Nanobody mutations at the surface of Pelagicoccus cytochrome c

The nanobody covers the target's C-terminal helix and a neighbouring stretch nearer the N-terminus, where a loop runs into another helix. This surface mixes alanines and larger hydrophobic side chains with acidic ones.

Target sequence: MNTIKLTTIAIGLCTSSSLVASDFDIAAAWEKDCRKCHAEDGSGLTKKGRKLRLKDYRKAEVQAKMSDEEIVKAIKDGVEKDGEFTMNPYAEDYTVEEIHAFIAYIRAMKKE

Starting nanobody: EVQLVESGGGLVQAGGSLRLSCVASGITFGLYLPAWYRQPPGNERDWVATIFDDTEVYADSVKGRFTVSRDNAKNTLYLQMNSLEPEDTATYYCWDVNVRIWGQGTLVTVSS

Predicted structure:
């Protein structure tokens, strides 16, 4: 009556978290939160964008009519119609500086 | 350690020019969405300009007068400021959405 003692060595591998790799990716953020309505290129040529009559950010006259303050307010506070959000607020999801990155991304969508 | 160091500020007469530099050190990747901000005395920090890929975008108050550029090999951001006005008086900061620290800034004073 021999008992073979199998010692299981559990080698716990401690994986270091890359703390400084908490990167913001504006294209990924646009895809996650904005593309469904505004399209990838900001044209608004989506089913929801057409229903909401979203402006085409590729057009210079559209860009000229939007102030940076209006863009910040829309992203932070959302846009409401008849007591319902047509665009969700994002103040809890993005910092002010990240919201400024959205401004730059939107402004870069302009075609001449 | 990550540092952003702004330089090139000073006292200048209205209508004059200055060139600001910002050197980033201690970063693993290059600048991503580098931007200039400014903080007028007693006011909040305002966005000035961003360079995203090859696209330069500007706050309306500085369009046509300021030019942002960068040298990725040196992790350096530049701001050429022309036709300076007293309202441009501020401490100027560089920033990047993936650096997420502020330097000391560089003071620009525009006298009338």
């Amino acid at each position: 009556m021999n008992t073979i003692k199998l010692t299981t060595i559990a080698i716990g591998l401690c994986t270091s978290s890359s703390l400084v790799a908490s990167d913001f990716d504006i294209a990924a953020a646009w895809e996650k939160d904005c593309r469904k309505c505004h399209a990838e290129d900001g044209s608004g040529l989506t089913k929801k964008g057409r229903k909401l009559r979203l402006k085409d950010y590729r057009k210079a006259e559209v860009q000229a009519k939007m102030s940076d303050e209006e863009i910040v307010k829309a992203i932070k506070d959302g846009v409401e119609k008849d007591g319902e959000f047509t665009m969700n607020p994002y103040a809890e999801d993005y910092t002010v500086e990240e919201i400024h990155a959205f401004i730059a991304y939107i402004r870069a969508m302009k075609k001449e | 350690e990550v540092q952003l160091v702004e330089s090139g500020g000073g006292l200048v007469q209205a209508g004059g020019s200055l060139r600001l530099s910002c050197v980033a050190s201690g970063i693993t990747f290059g600048l991503y969405l580098p931007a200039w901000y400014r903080q007028p005395p007693g006011n909040e920090r305002d966005w000035v300009a961003t360079i995203f890929d090859d696209t330069e975008v500007y706050a309306d108050s500085v369009k046509g007068r300021f030019t942002v550029s960068r040298d990725n090999a040196k992790n350096t951001l530049y701001l050429q400021m022309n036709s300076l006005e007293p309202e441009d008086t501020a401490t100027y900061y560089c920033w990047d959405v993936n650096v997420r620290i502020w330097g000391q800034g560089t003071l620009v004073t525009v006298s009338s």

All structures and outcomes here come from computed predictions, not measurements. Residues are numbered sequentially along each chain, not by an antibody scheme. Mutations are always in the nanobody, and each variant is compared with the parent sequence, the best design up to that point.

1. Problem: V97, in CDR3, packs against target F24. What does V97→T do? Solution: Predicted binding is much weaker, and no reliable pose emerges. Threonine has valine's shape but swaps a methyl for a hydroxyl, which this setting may accommodate poorly.

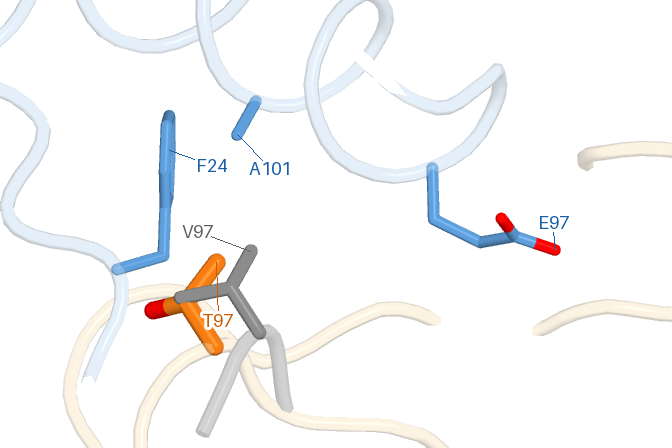
V97→T beside target F24, E97 and A101, with the old side chain gray, the new one orange and the target's residues blue. Only one of the repeated predictions is pictured each time, with dashes for its possible hydrogen bonds; the text goes by what most predictions agree on, which may be fewer bonds.

2. Problem: Y32, in CDR1, lies against target D25 and I26 and hydrogen-bonds to the I26 backbone. R100, in CDR3, forms a salt bridge with target E98. How does Y32→N + R100→P fare? Solution: It scores far below the parent sequence, and its placement is uncertain. The lost ring, the lost charge or proline's backbone constraint could each be responsible.

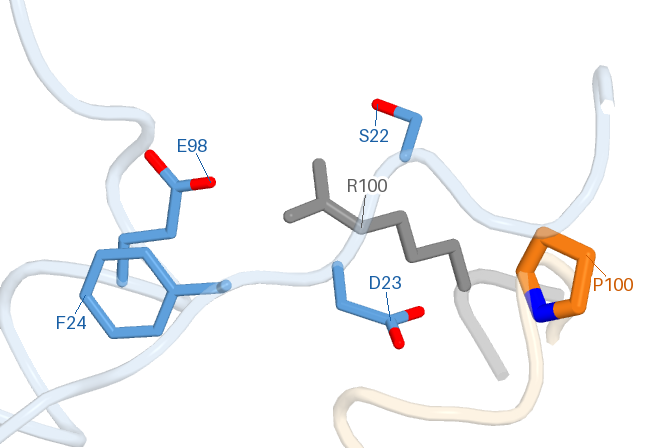
R100→P laid onto the parent's pose, with target S22, D23, F24 and E98.

3. Problem: T55, in CDR2, rests on target A108. What follows from T55→A? Solution: The variant is predicted to bind worse and has no dependable pose. Alanine may be too small to fill threonine's place against the helix.

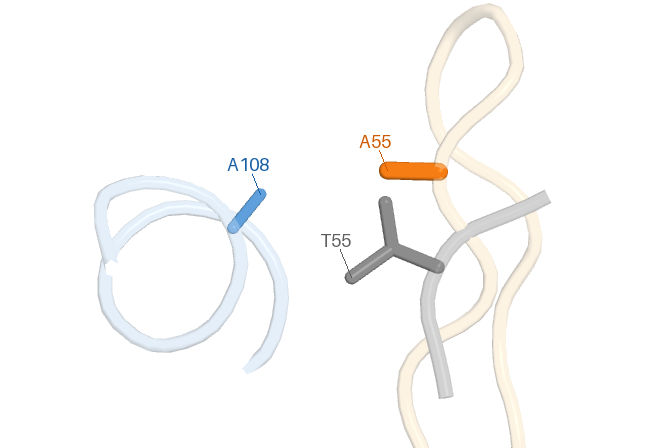
T55→A beside target A108.

4. Problem: L33, in CDR1, contacts target I26, and V97 contacts target F24. What happens with L33→V + V97→T? Solution: Predicted binding is stronger, and the pair enters the parent sequence. V33 packs on target A101, while T97 stays against F24 and adds a backbone-to-backbone hydrogen bond with it. Nanobody R100 gains contact with target S22 and D23, though Y32 and N98 lose their hydrogen bonds to the target backbone. Since V97→T alone does badly, the shorter V33 may allow a seating that suits threonine. L33→V is not tested alone.

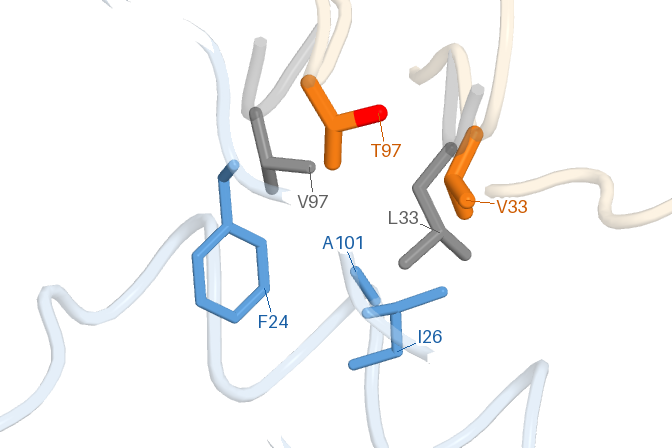
L33→V + V97→T with target F24, I26 and A101, the old binder laid onto the new pose.

5. Problem: Y32 packs on target D25 and I26, and V57, in CDR2, on target I103, A104 and R107. What is the effect of Y32→G + V57→Q? Solution: Predicted binding is far weaker, with no trustworthy pose. Glycine removes a ring and glutamine brings a polar group to a largely hydrophobic patch, so either could be at fault.

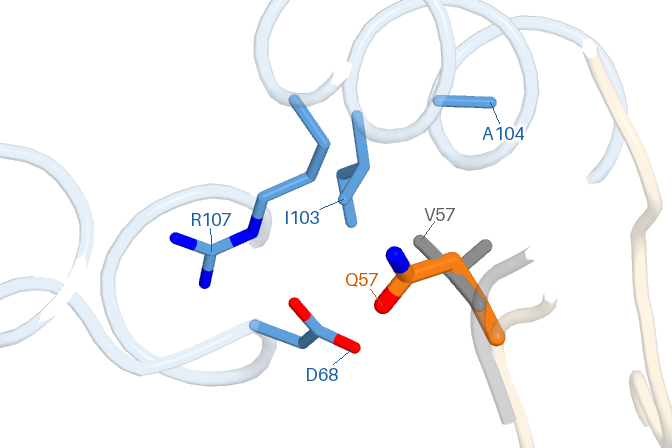
V57→Q with target D68, I103, A104 and R107.

6. Problem: T55 now lies against target R107 and A108. How does T55→N compare? Solution: It scores far below the parent sequence and finds no clear position. Asparagine is polar too, but lacks the branching close to the backbone that may make threonine fit.

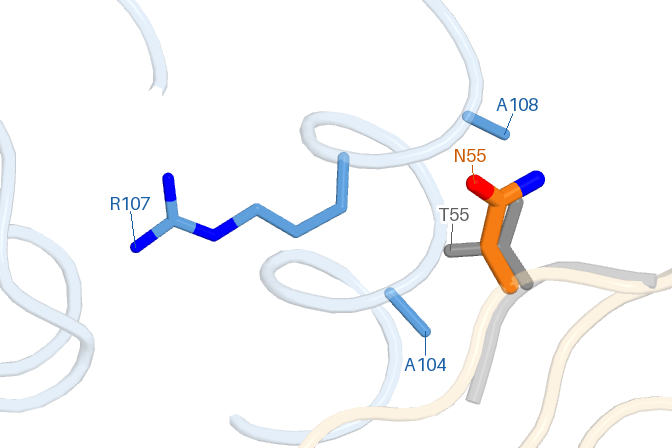
T55→N with target A104, R107 and A108.

7. Problem: D53, in CDR2, has no consistent contact with the target. What does D53→Q do? Solution: The variant is predicted to bind better and becomes the parent sequence. Q53 only grazes target A108, too little to explain the gain. Removing a negative charge at the rim may help.

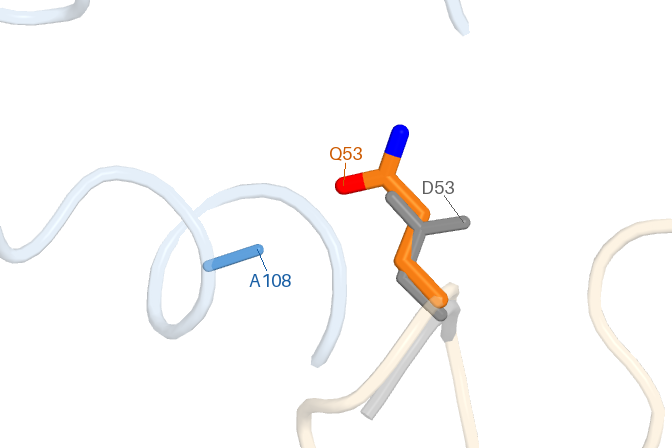
D53→Q beside target A108.

8. Problem: T97 packs on target F24, and their backbones share a hydrogen bond. What comes of T97→E? Solution: Predicted binding is much weaker, and the pose is unresolved. Glutamate probably crowds the site and brings negative charge close to target E98.

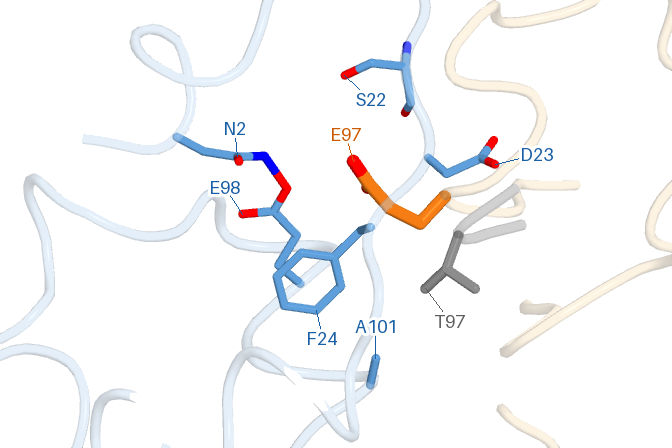
T97→E laid onto the parent's pose, with nearby target residues including F24, E98 and A101.

9. Problem: T55 contacts target R107 and A108. What happens with T55→S? Solution: The variant scores far below the parent sequence. S55 meets the same residues, so the contacts do not explain the drop. Threonine's methyl may tighten the packing or steady the loop.

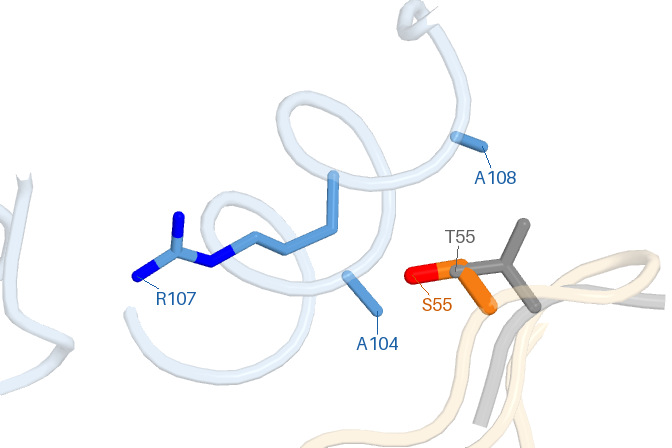
T55→S with target A104, R107 and A108.

10. Problem: With T55 still against target R107 and A108, how does T55→G fare? Solution: It is predicted to bind far worse, with no convincing pose. Glycine offers no side chain for packing and may loosen CDR2.

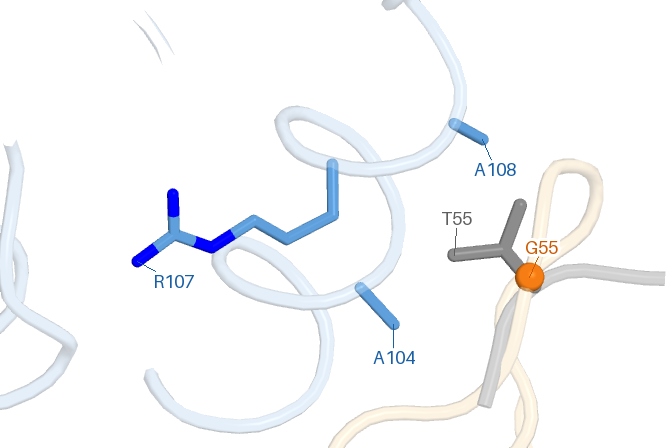
T55→G laid onto the parent's pose, with target A104, R107 and A108.

11. Problem: V99, in CDR3, just brushes target A21. What follows from V99→R? Solution: Predicted binding is stronger, and the mutation is carried forward. R99 lightly touches target D23. The backbone hydrogen bond with target F24 passes from nanobody T97 to N98, T97 gains packing on target E98, and Y32 leaves target D25. A positive charge plausibly suits this acidic region, although R99 forms no steady salt bridge here.

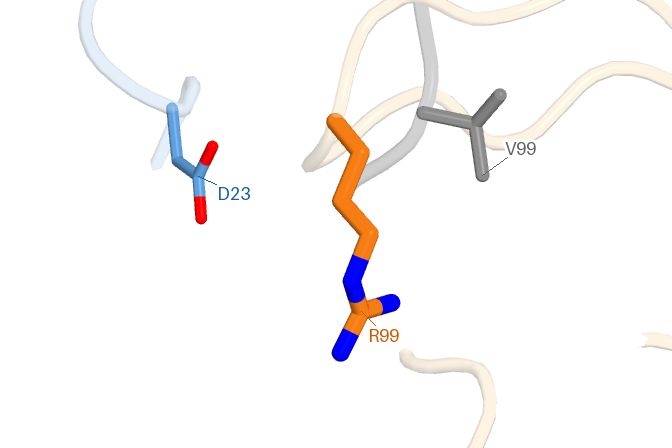
V99→R beside target D23.

12. Problem: V33 packs on target A101, while T50, in CDR2, skims target H100, A101 and A104. What is the effect of V33→I + T50→L? Solution: The variant scores about level with the parent sequence, which stays. I33 reaches target I26 as well as A101, and L50 packs on target H100 and I103. Nanobody W47 meets target D68, but nanobody D60 also lies near that acid, and repulsion may offset the added packing.

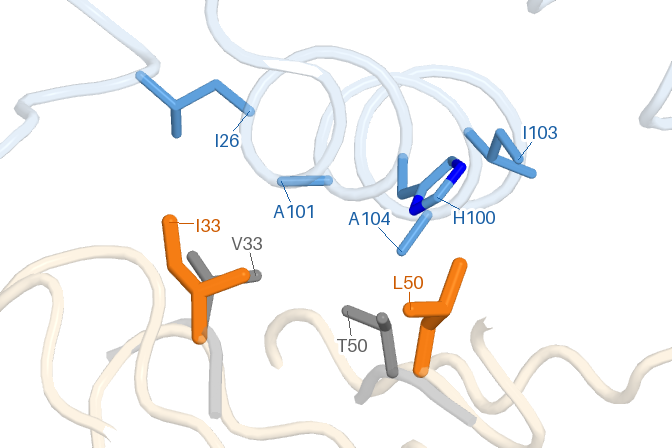
V33→I + T50→L with target I26, H100, A101, I103 and A104.

13. Problem: F52, in CDR2, covers target A104, Y105 and A108. What does F52→V do? Solution: Predicted binding is far weaker. V52 keeps A104 and Y105 but loses A108, suggesting that this patch needs the ring's breadth.

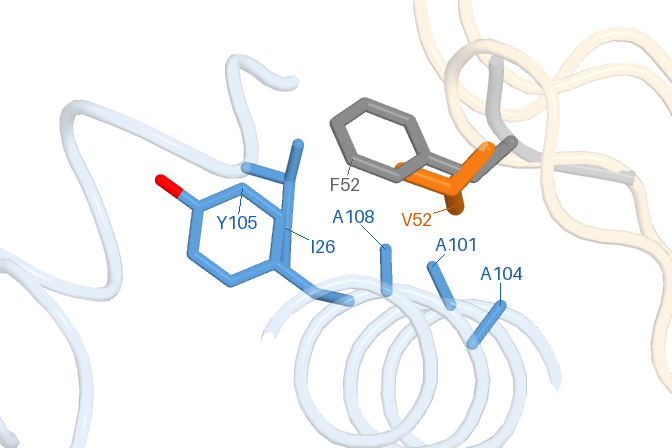
F52→V with target I26, A101, A104, Y105 and A108.

14. Problem: F52 covers that same patch. R100 hydrogen-bonds to the backbone of target S22, packs on F24 and pairs with E98. How does F52→L + R100→F compare? Solution: It scores far below the parent sequence and lacks a reliable pose. Leucine has no flat ring, and phenylalanine cannot make arginine's polar bonds; their separate costs are unknown.

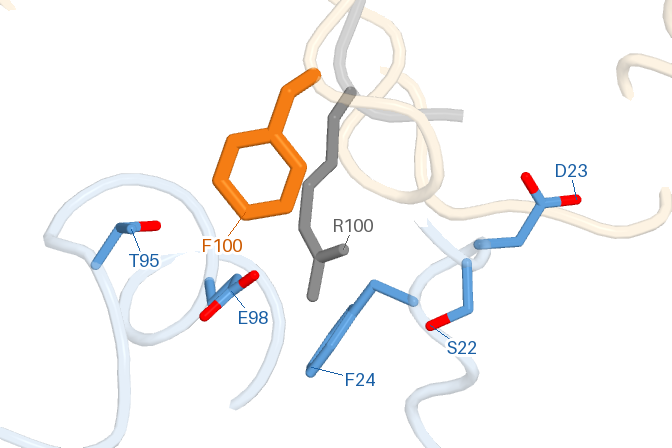
R100→F laid onto the parent's pose, with target S22, D23, F24, T95 and E98.

15. Problem: T55 still rests on target R107 and A108. What does T55→S do now that the parent sequence carries R99? Solution: Again it is predicted to bind far worse. S55 keeps both contacts, nanobody F52 gains target I26, and R99 forms a salt bridge with target D23. The contacts leave the loss unexplained, but the repeat points to threonine's methyl.

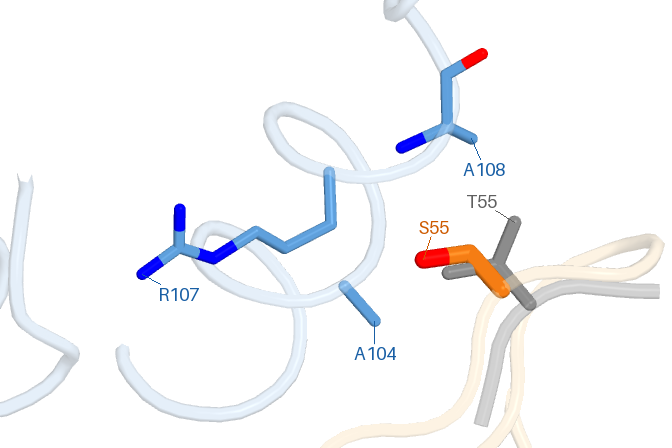
T55→S with target A104, R107 and A108.

16. Problem: N98, in CDR3, hydrogen-bonds to the backbone of target F24, partly through its own backbone. What comes of N98→S? Solution: Predicted binding is essentially unchanged, and N98 stays. S98 keeps the same bonding, so either small polar residue seems to serve.

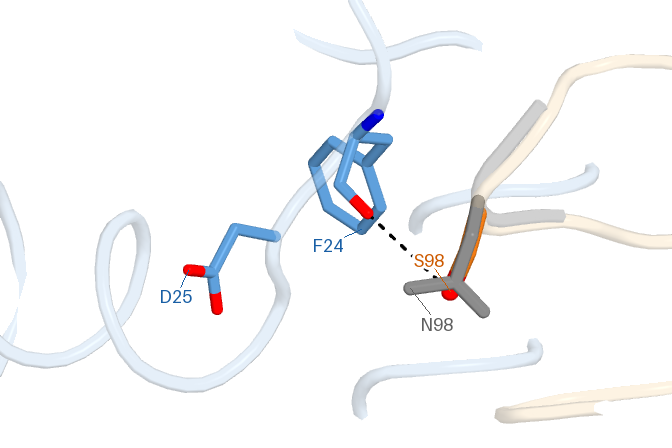
N98→S with target F24 and D25.

17. Problem: Y32 packs on target I26. How does Y32→W fare? Solution: It scores about the same as the parent sequence and is not adopted. W32 makes no lasting target contact, but nanobody F52 picks up I26, which may compensate.

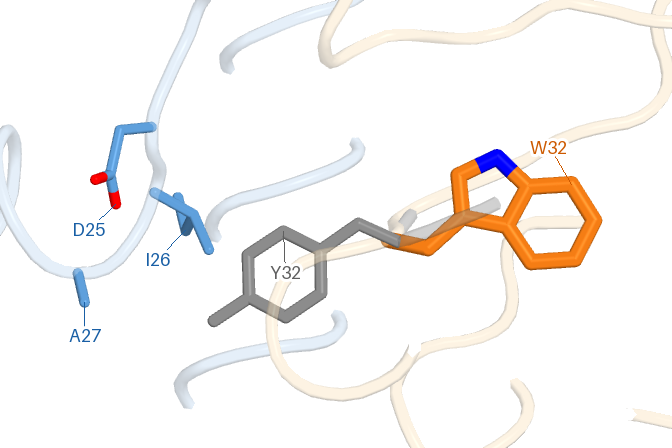
Y32→W with target D25, I26 and A27.

18. Problem: Y32 contacts target I26, and R100 engages target S22, F24 and E98. What happens with Y32→D + R100→N? Solution: Predicted binding is much weaker. D32 has no steady contact, and N100 merely grazes S22. Nanobody Y37 and T97 lose packing on target H100 and E98 respectively, although R99 pairs with target D23. Losing arginine's bonds and adding an acid near an acidic surface could both contribute.

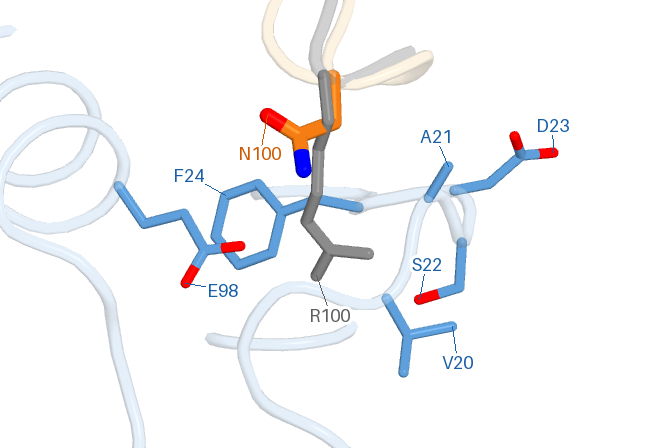
R100→N with target V20, A21, S22, D23, F24 and E98.

The best design overall is variant 11, carrying L33→V + D53→Q + V97→T + V99→R. It scores far above the starting nanobody, and its modelled interface is confident.

Final nanobody: EVQLVESGGGLVQAGGSLRLSCVASGITFGLYVPAWYRQPPGNERDWVATIFQDTEVYADSVKGRFTVSRDNAKNTLYLQMNSLEPEDTATYYCWDTNRRIWGQGTLVTVSS

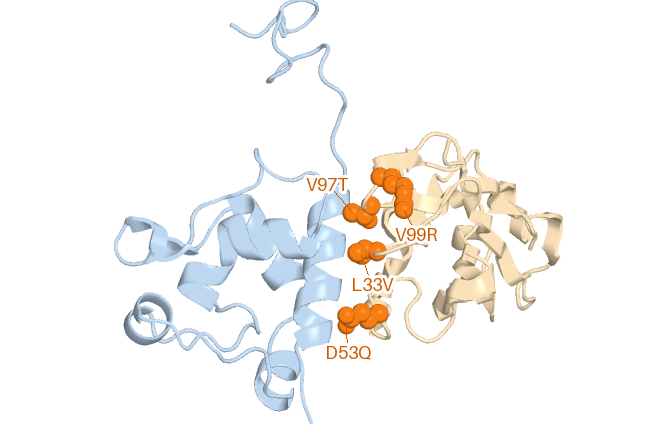
The final complex, with the target pale blue, the nanobody pale orange and the side chains that differ from the start as orange spheres.

Along the target's C-terminal helix, the predictions favor close, mostly hydrophobic packing: a broad ring at nanobody position 52 over A104, Y105 and A108, and threonine at 55 against R107 and A108. Nanobody V57 covers target I103, A104 and R107, while Y37, W47, W95 and W102 hold the area around target E97 and H100, though none of these is mutated alone.

Near target A101 and F24, the predictions favor compact, branched side chains, with valine at nanobody position 33 accompanying threonine at 97. The target's acidic loop suits a small polar residue at 98 and arginine at 99. Nanobody R100 links that loop to target E98, and every variant replacing it scores far lower, always with a second mutation present. At the rim, neutral glutamine is preferred to aspartate at 53, and either tyrosine or tryptophan serves at 32.

For stronger predicted binding, avoid shrinking F52, replacing T55, placing an acid at 97, or introducing T97 while L33 remains.